# Changing an Antibody Fv, Residue by Residue, Against an Acinetobacter Helix-Turn-Helix Regulator

## The target and its site

The target was a helix-turn-helix transcriptional regulator from Acinetobacter, possibly one domain of a longer protein. Regulators of this family typically bind DNA.

Target sequence: MTYKDEFFPLEGTLFLEKCAALIKEERLSRKLRQQDICEMVNISLSTFKRLEQASPKVELGSFIKVLWYLNILDDISKVLPTPNKDIDSQRVRLKKISWEDF

The site discussed here combined helical residues (Glu26, Arg30, Gln35, Asp36, Glu39, Met40, Trp68 and Tyr69) with loop residues (Lys31, Leu32, Arg33 and Asn71). It therefore offered both charges, an amide, and greasy and aromatic surface.

The binder was an antibody Fv, with a heavy chain (HC) and a light chain (LC), each numbered sequentially from its first residue.

Starting design: VH: DVQLQESGPSLVKPSQTLSLTCSVTGDSVTSRKWSWIRKFPGNRLEYMGYVDDDGDTDYNPSLKSRISITRDTSKNQYYLDLNSVTTEDTATYYCANWSLEYWGQGTLVTVSA VL: DIVLTQSPATLSVTPGNSVSLSCRASQSKPNFIHWYQQKSHESPRLLIKFTNQLESGIPSRFSGSGSGTDFTLSINSVETEDFGMYFCQQYNGAHATFGGGTKLEIK

Computed backbone of the complex, before any changes:
Amino acid sequence: MTYKDEFFPLEGTLFLEKCAALIKEERLSRKLRQQDICEMVNISLSTFKRLEQASPKVELGSFIKVLWYLNILDDISKVLPTPNKDIDSQRVRLKKISWEDF
Amino acid sequence: DVQLQESGPSLVKPSQTLSLTCSVTGDSVTSRKWSWIRKFPGNRLEYMGYVDDDGDTDYNPSLKSRISITRDTSKNQYYLDLNSVTTEDTATYYCANWSLEYWGQGTLVTVSA
Amino acid sequence: DIVLTQSPATLSVTPGNSVSLSCRASQSKPNFIHWYQQKSHESPRLLIKFTNQLESGIPSRFSGSGSGTDFTLSINSVETEDFGMYFCQQYNGAHATFGGGTKLEIK
């Protein structure tokens, strides 16, 4: 008996569906079977099938390796902004509340 | 382990068809894509094409009018036919799987009158 | 068309010294290459996949680096069994493309 799925945002689902479509399109345009890519990047066929089914449960490293092999990862990386915000602290701390404040 | 071995004639006359056999052991010819590659005098390697697990082929465009790659699943072999050869087809011919991990030992074919 | 340019064409080295072999791709997709060694009268042997992943059984004196269009095979402390031809390789779709090779020879 499978447990109920936890929350997953709709925008995440749509993103994974687009990635799956791009993976399949690029694979087929190169005349590759799923198992050809699996052999090259050392992942299981069941994992690859879940990637093309847009599963949110695929291990992140496997997802990245397939995107990388098919040259999709660079296109995604180019749209990410460069981190450049000035941050006053390396972590967020809870304020201590002293009894004098009450 | 997968092993491949080429066989066929070492001498072919111009205008004839060069025909080679690759015998596969340790795996089925229907389980992978299987390739032919050749190395010319002067050490240039050229990828010739493959046959896939469904028997479909994809050939180097420079050879497309002359090349045929076929297989015999009952003998676990695949084949290269190169039509209308010239002295420029003199090379060492290799069979290999598509990922180029497993290579045959190579067979030198000389095209000479 | 993808073209892989290897340099130098010939590299003479005394055993014990280190060398680097260059492979330049005409395009940045794919952004990785594979390296093969071929000794006289032998088949090509895969050394390195995906630019920098050493194959099982290959000595650790071999390493690979690079990205984009510029790739390097390094041999630290060359041994006599290392002399021969070295080829880089990429896939153009499902077809392999090879560099012109670098001959590593004894000085």

All structures and binding effects below were computed, and none were measured. The model found no reliable placement for the starting design, so its contacts could not be described. Each candidate was compared with the running best, which was replaced only when a candidate ranked above it.

## LC p.Gly93Ser

This change in CDR-L3 brought essentially no predicted change, and the starting design remained the running best. Glycine has no side chain to offer. In the candidate's model, Ser93 packed against target Arg30, but serine is small and uncharged, which may be why so little was gained.

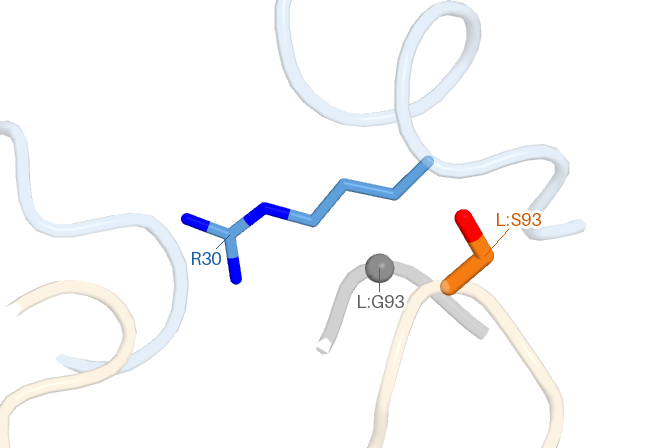
Close-up of LC p.Gly93Ser beside target Arg30, with the old side chain in gray, the new one in orange and the target in blue. Only one of the repeated predictions is pictured each time, with dashes for its possible hydrogen bonds; the discussion ignores those that don't recur across predictions.

## LC p.Gly93Glu

At the same CDR-L3 position, glutamate gave a plain predicted gain and became the running best. Glu93 packed against target Arg30 and formed a salt bridge with target Lys31. A negative side chain probably suited this positively charged patch.

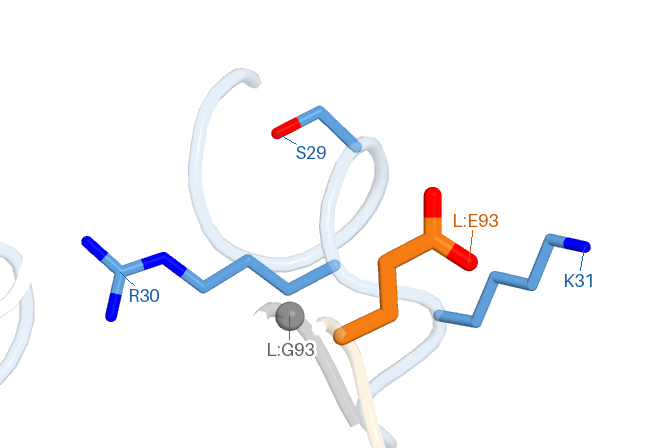
Close-up of LC p.Gly93Glu near target Ser29, Arg30 and Lys31.

## HC p.Trp98Tyr

A large predicted loss followed this CDR-H3 change, so the candidate was set aside. In the running best, Trp98 packed against target Leu32, Asp36 and Met40. With tyrosine the model no longer gave a dependable placement. The smaller aromatic side chain may have filled this pose less well.

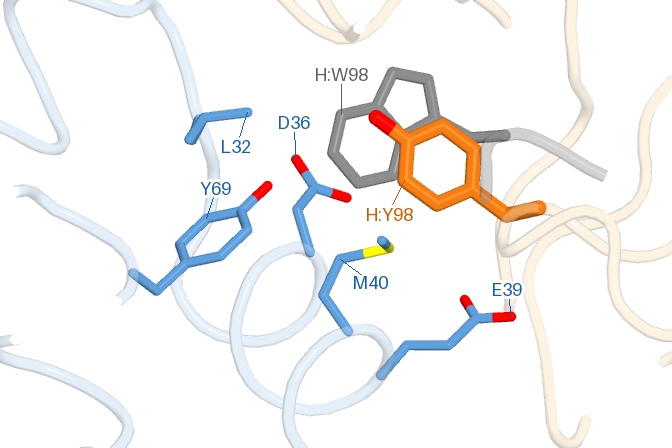
Close-up of HC p.Trp98Tyr with target Leu32, Asp36, Glu39, Met40 and Tyr69.

## HC p.Arg32Ser

In CDR-H1, this change produced a large predicted loss, and the running best stood. Arg32 had formed a salt bridge with target Glu39. Serine carries no charge to replace it, a likely contributor to the loss, and the candidate's placement was uncertain.

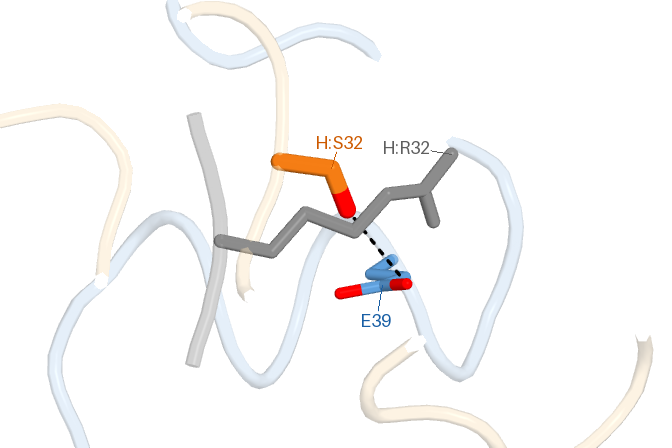
Close-up of HC p.Arg32Ser beside target Glu39.

## HC p.Arg32Tyr

Tyrosine at this CDR-H1 position also meant a large predicted loss, and it was not carried forward. It is far bulkier than serine but equally unable to supply arginine's positive charge to target Glu39. That shared lack offers a plausible reason, although no reliable pose was available to show what Tyr32 did.

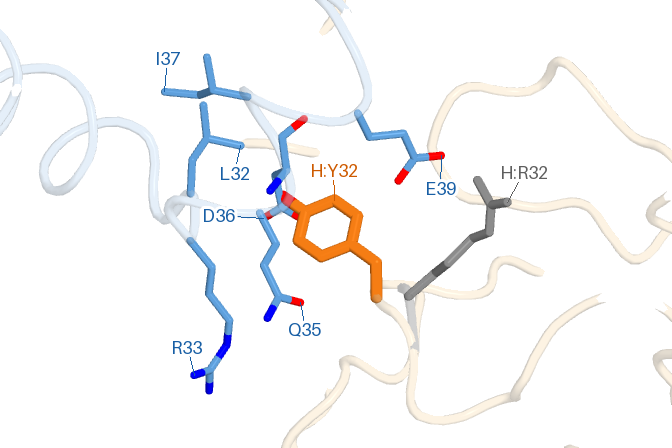
HC p.Arg32Tyr laid onto the earlier design's pose, with target Leu32, Arg33, Gln35, Asp36, Ile37 and Glu39.

## HC p.Asp53Phe

The predicted loss was again large for this change in CDR-H2, leaving the running best in place. Asp53 had paired with target Arg33 in a salt bridge. Phenylalanine is aromatic but uncharged, so losing that pairing may have hurt. The model did not settle on a new arrangement.

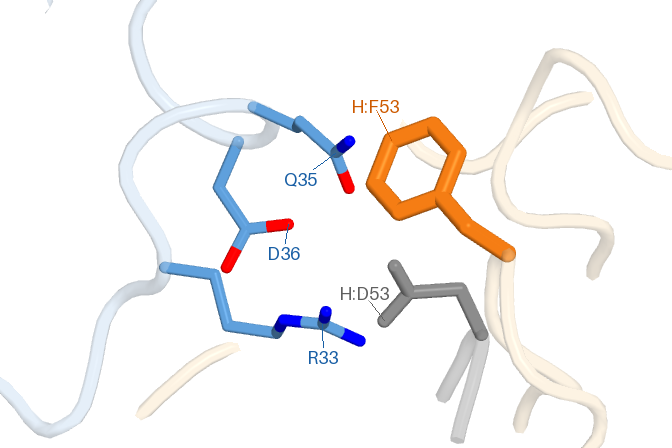
Close-up of HC p.Asp53Phe with target Arg33, Gln35 and Asp36.

## HC p.Tyr50Arg

This CDR-H2 change carried a large predicted loss and was dropped. Tyr50 had only grazed target Lys31, so little contact was at stake. Arginine brought a second positive charge close to that lysine, and repulsion is one possible explanation. The candidate had no trustworthy pose to test the idea.

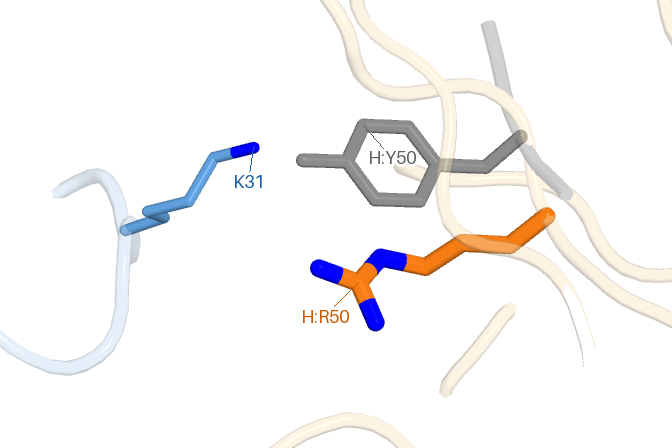
Close-up of HC p.Tyr50Arg near target Lys31.

## HC p.Asp54Ser

Here, also in CDR-H2, the prediction was nearly level, and the running best was kept. Asp54 had formed a salt bridge with target Arg33, whereas Ser54 made only slight contact with it. HC Ser99 gained a backbone hydrogen bond to target Glu39. Neighboring HC Asp53 also paired with Arg33 in the running best, which may have made Asp54's charge partly redundant.

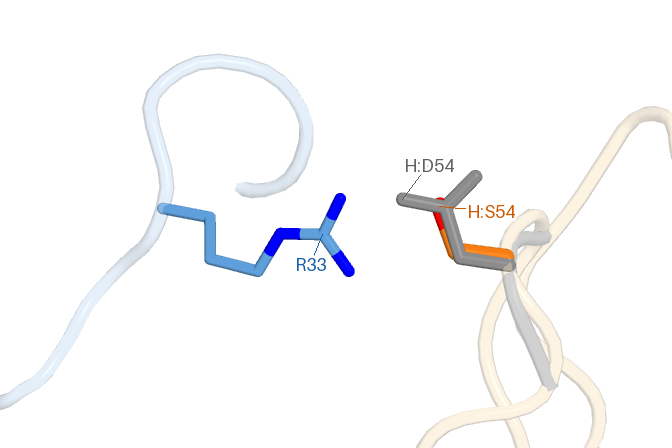
HC p.Asp54Ser beside target Arg33, with the old binder laid onto the new pose.

## HC p.Lys33Leu / HC p.Trp98Tyr / LC p.Asn92His

Together, these changes in CDR-H1, CDR-H3 and CDR-L3 earned a plain predicted gain, and the candidate became the running best. The binder's pose shifted. Lys33 had packed against and salt-bridged target Asp36; Leu33 instead packed against Gln35 and Glu39. Trp98 had packed against Leu32, Asp36 and Met40, while Tyr98 met Glu39 and Met40. Residue 92 had no steady target contact either way.

Around them, the salt bridges from HC Arg32 to Glu39 and from HC Asp53 and Asp54 to Arg33 disappeared. HC Tyr50 gained a hydrogen bond to Asp36, HC Asp52 gained one to Gln35, and HC Ser99 packed against Met40. Tyr98 alone had fared badly in the earlier pose, so the new arrangement probably mattered, but the gain cannot be assigned to any one change.

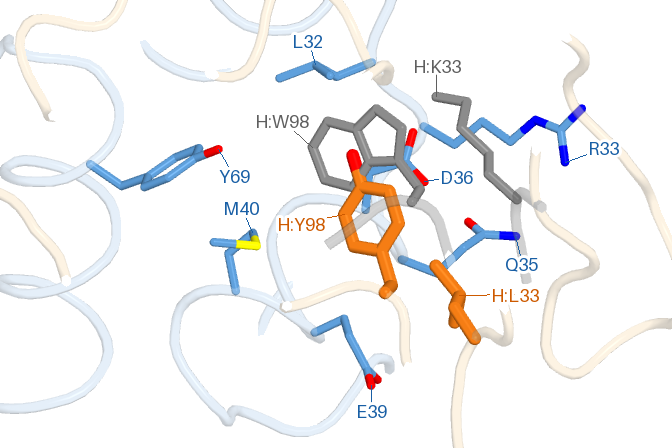
Close-up of HC p.Trp98Tyr and HC p.Lys33Leu with target Leu32, Arg33, Gln35, Asp36, Glu39, Met40 and Tyr69.

## LC p.Phe32Leu

In CDR-L1, this change led to a large predicted loss, and the running best was retained. Phe32 had packed against target Trp68 and Tyr69. Leucine is hydrophobic but has no aromatic ring, which may make it a poorer partner for these two aromatic residues. Its own placement was unreliable.

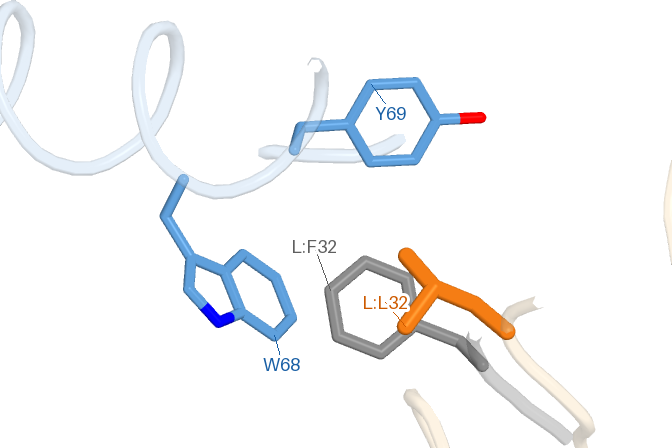
Close-up of LC p.Phe32Leu with target Trp68 and Tyr69.

## HC p.Asp53Thr

A plain predicted gain came from this CDR-H2 change, which made the candidate the running best. Since the pose shift, Asp53 had made only marginal contact with target Gln35. Thr53 hydrogen-bonded to Gln35 through both its backbone and its side chain. A neutral, polar side chain plausibly suited the neutral amide. Nearby, HC Arg32 now packed against Glu39, HC Asp52 against Gln35, and HC Asp54 hydrogen-bonded to Gln35.

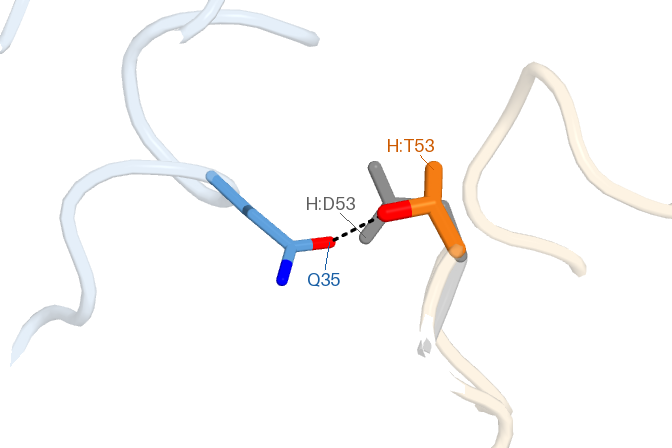
Close-up of HC p.Asp53Thr beside target Gln35.

## HC p.Thr53Ser / LC p.Phe50Trp / LC p.Ala94Tyr

This group, spanning CDR-H2, CDR-L2 and CDR-L3, suffered a large predicted loss and was not adopted. Thr53 had hydrogen-bonded to target Gln35, Phe50 had packed against Met40, Trp68 and Tyr69, and Ala94 had lightly touched Leu32 and Asp36. Both light-chain changes added bulk, which may have fitted poorly, but no single change can be blamed. The new contacts could not be modelled reliably.

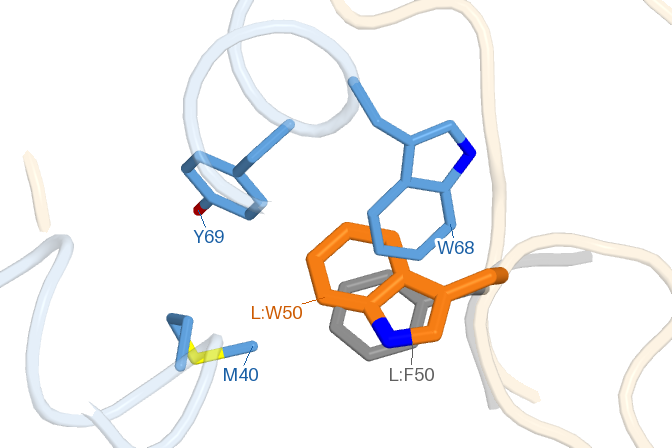
LC p.Phe50Trp laid onto the earlier design's pose, with target Met40, Trp68 and Tyr69.

## HC p.Arg32His / HC p.Tyr50Gln / HC p.Thr53Gln

Changing these CDR-H1 and CDR-H2 residues together resulted in a large predicted loss, and the running best held. Arg32 had packed against target Glu39. Tyr50 had packed against Arg33 and hydrogen-bonded to Arg33 and Asp36, and Thr53 had hydrogen-bonded to Gln35. Glutamine lacks tyrosine's aromatic ring, a possible cost at position 50, but the three effects were not separated and the pose was uncertain.

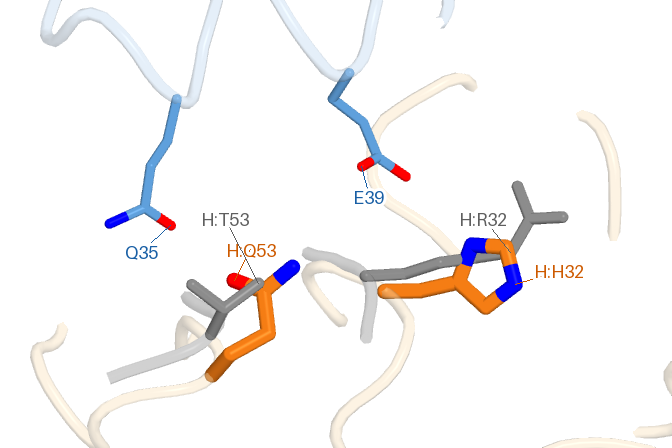
HC p.Thr53Gln and HC p.Arg32His laid onto the earlier design's pose, with target Gln35 and Glu39.

## HC p.Leu33Ala

Shortening this CDR-H1 side chain caused a large predicted loss, and the running best continued unchanged. Leu33 had packed against target Gln35 and Glu39. Ala33 still packed against Glu39 and added a backbone hydrogen bond to it, but lost Gln35. HC Arg32 also stopped packing against Glu39, while LC Ala94 began to pack against Asp36. Alanine's smaller hydrophobic surface was a likely weakness.

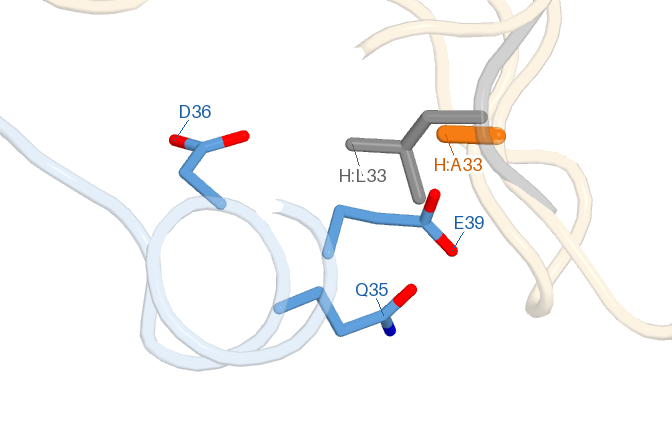
Close-up of HC p.Leu33Ala with target Gln35, Asp36 and Glu39.

## HC p.Asn97Lys / HC p.Tyr98Arg / LC p.Ala94Asp

For this set in CDR-H3 and CDR-L3, the outcome was a large predicted loss, and none of it was carried forward. Tyr98 had packed against target Asp36, Glu39 and Met40. Asn97 had just reached Glu39, and Ala94 had lightly touched Leu32 and Asp36. Replacing the aromatic Tyr98 may have cost packing, and Asp94 put a negative charge near Asp36. Their separate contributions remain unknown, as does the candidate's pose.

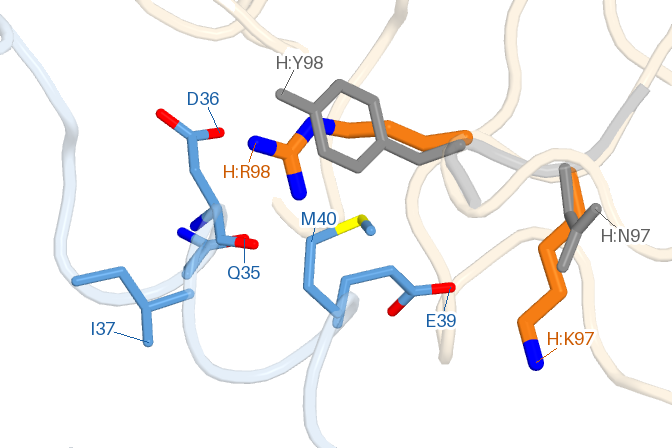
HC p.Tyr98Arg and HC p.Asn97Lys laid onto the earlier design's pose, with target Gln35, Asp36, Ile37, Glu39 and Met40.

## LC p.Gln53Leu

This CDR-L2 change left the prediction about where it was, and the running best was not replaced. Gln53 had made only slight contact with target Trp68, and so did Leu53. With so little contact before or after, swapping a polar side chain for a hydrophobic one probably had little to act on.

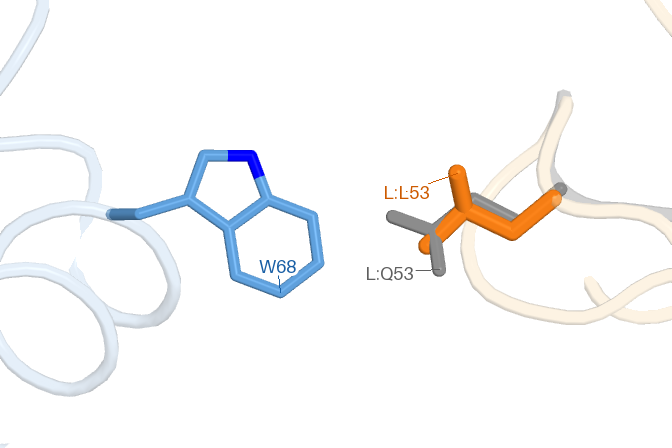
Close-up of LC p.Gln53Leu beside target Trp68.

## HC p.Leu33Lys

Lysine in CDR-H1 brought a large predicted loss, so Leu33 stayed. Lys33 kept the packing against target Gln35, formed a salt bridge with Asp36 and made a backbone hydrogen bond to Glu39. However, Leu33's packing against Glu39 was gone, as were the hydrogen bonds from HC Tyr50 to Asp36 and HC Asp54 to Gln35. The added charge pairing apparently did not make up for what was lost.

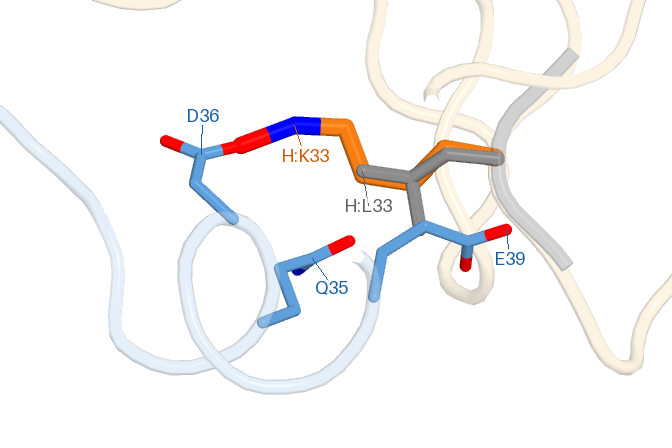
Close-up of HC p.Leu33Lys with target Gln35, Asp36 and Glu39.

## LC p.Tyr91His

With this CDR-L3 change came a plain predicted gain, and the candidate became the running best. Tyr91 had packed against target Met40. His91 kept that contact and added a backbone hydrogen bond to Tyr69. LC His92 now packed against Arg30. LC Asn31 exchanged its hydrogen bond to Asn71 for packing, LC Glu93 stopped packing against Lys31, and HC Asp54 lost its hydrogen bond to Gln35. With contacts both won and lost, they do not fully explain the gain.

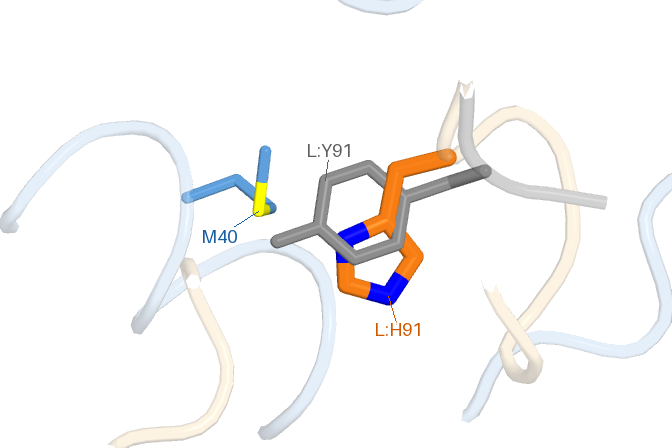
Close-up of LC p.Tyr91His beside target Met40.

## The best design overall

The LC p.Tyr91His candidate finished as the overall best, with a large predicted gain over the starting design and a confidently modelled interface. It combined HC Leu33, Thr53 and Tyr98 with LC His91, His92 and Glu93.

Final design: VH: DVQLQESGPSLVKPSQTLSLTCSVTGDSVTSRLWSWIRKFPGNRLEYMGYVDTDGDTDYNPSLKSRISITRDTSKNQYYLDLNSVTTEDTATYYCANYSLEYWGQGTLVTVSA VL: DIVLTQSPATLSVTPGNSVSLSCRASQSKPNFIHWYQQKSHESPRLLIKFTNQLESGIPSRFSGSGSGTDFTLSINSVETEDFGMYFCQQHHEAHATFGGGTKLEIK

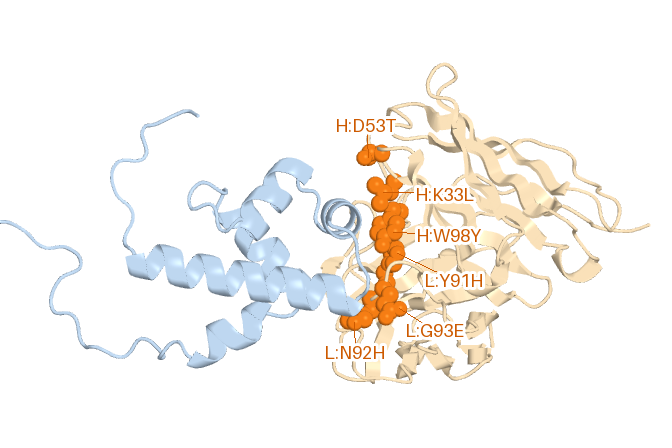
The whole final complex, with the target in pale blue, the binder in pale orange and the side chains that differ from the start as orange spheres.

## What this target wants from a binder

The predictions favored a hydrophobic side chain of leucine's size at HC 33, packed against target Gln35 and Glu39. In the final pose's setting, both alanine and lysine lost heavily there. At HC 53 they favored threonine, which hydrogen-bonded to Gln35. Serine and glutamine were tried there only within groups, so neither can be ruled out.

Aromatic side chains appeared important at LC 32, where phenylalanine faced Trp68 and Tyr69 and leucine fared much worse. Phenylalanine at LC 50 and tyrosine at HC 98 also made broad modelled contacts, but their replacements in this pose were tested only in combination. Tryptophan at HC 98 belonged to the earlier pose, which shows that a side chain's value can depend on how the whole binder sits.

Charge mattered by location. Glutamate at LC 93 suited Arg30 and Lys31 better than glycine or serine did. HC Asp52, never varied, paired with Arg33. Arginine at HC 32 is worth keeping near Glu39: serine and tyrosine both lost heavily in the earlier pose, while histidine was tried only in a group. Tyrosine at HC 50 is also the cautious choice, since arginine lost heavily in the earlier pose.

Histidine at LC 91 was favored for reasons the contacts only partly reveal, and the separate value of histidine at LC 92 is unknown. LC 53 tolerated either glutamine or leucine, so it offers little leverage. Overall, the predictions advise against trimming Leu33, removing the aromatic ring at LC 32, or assuming that a new salt bridge will repay lost packing.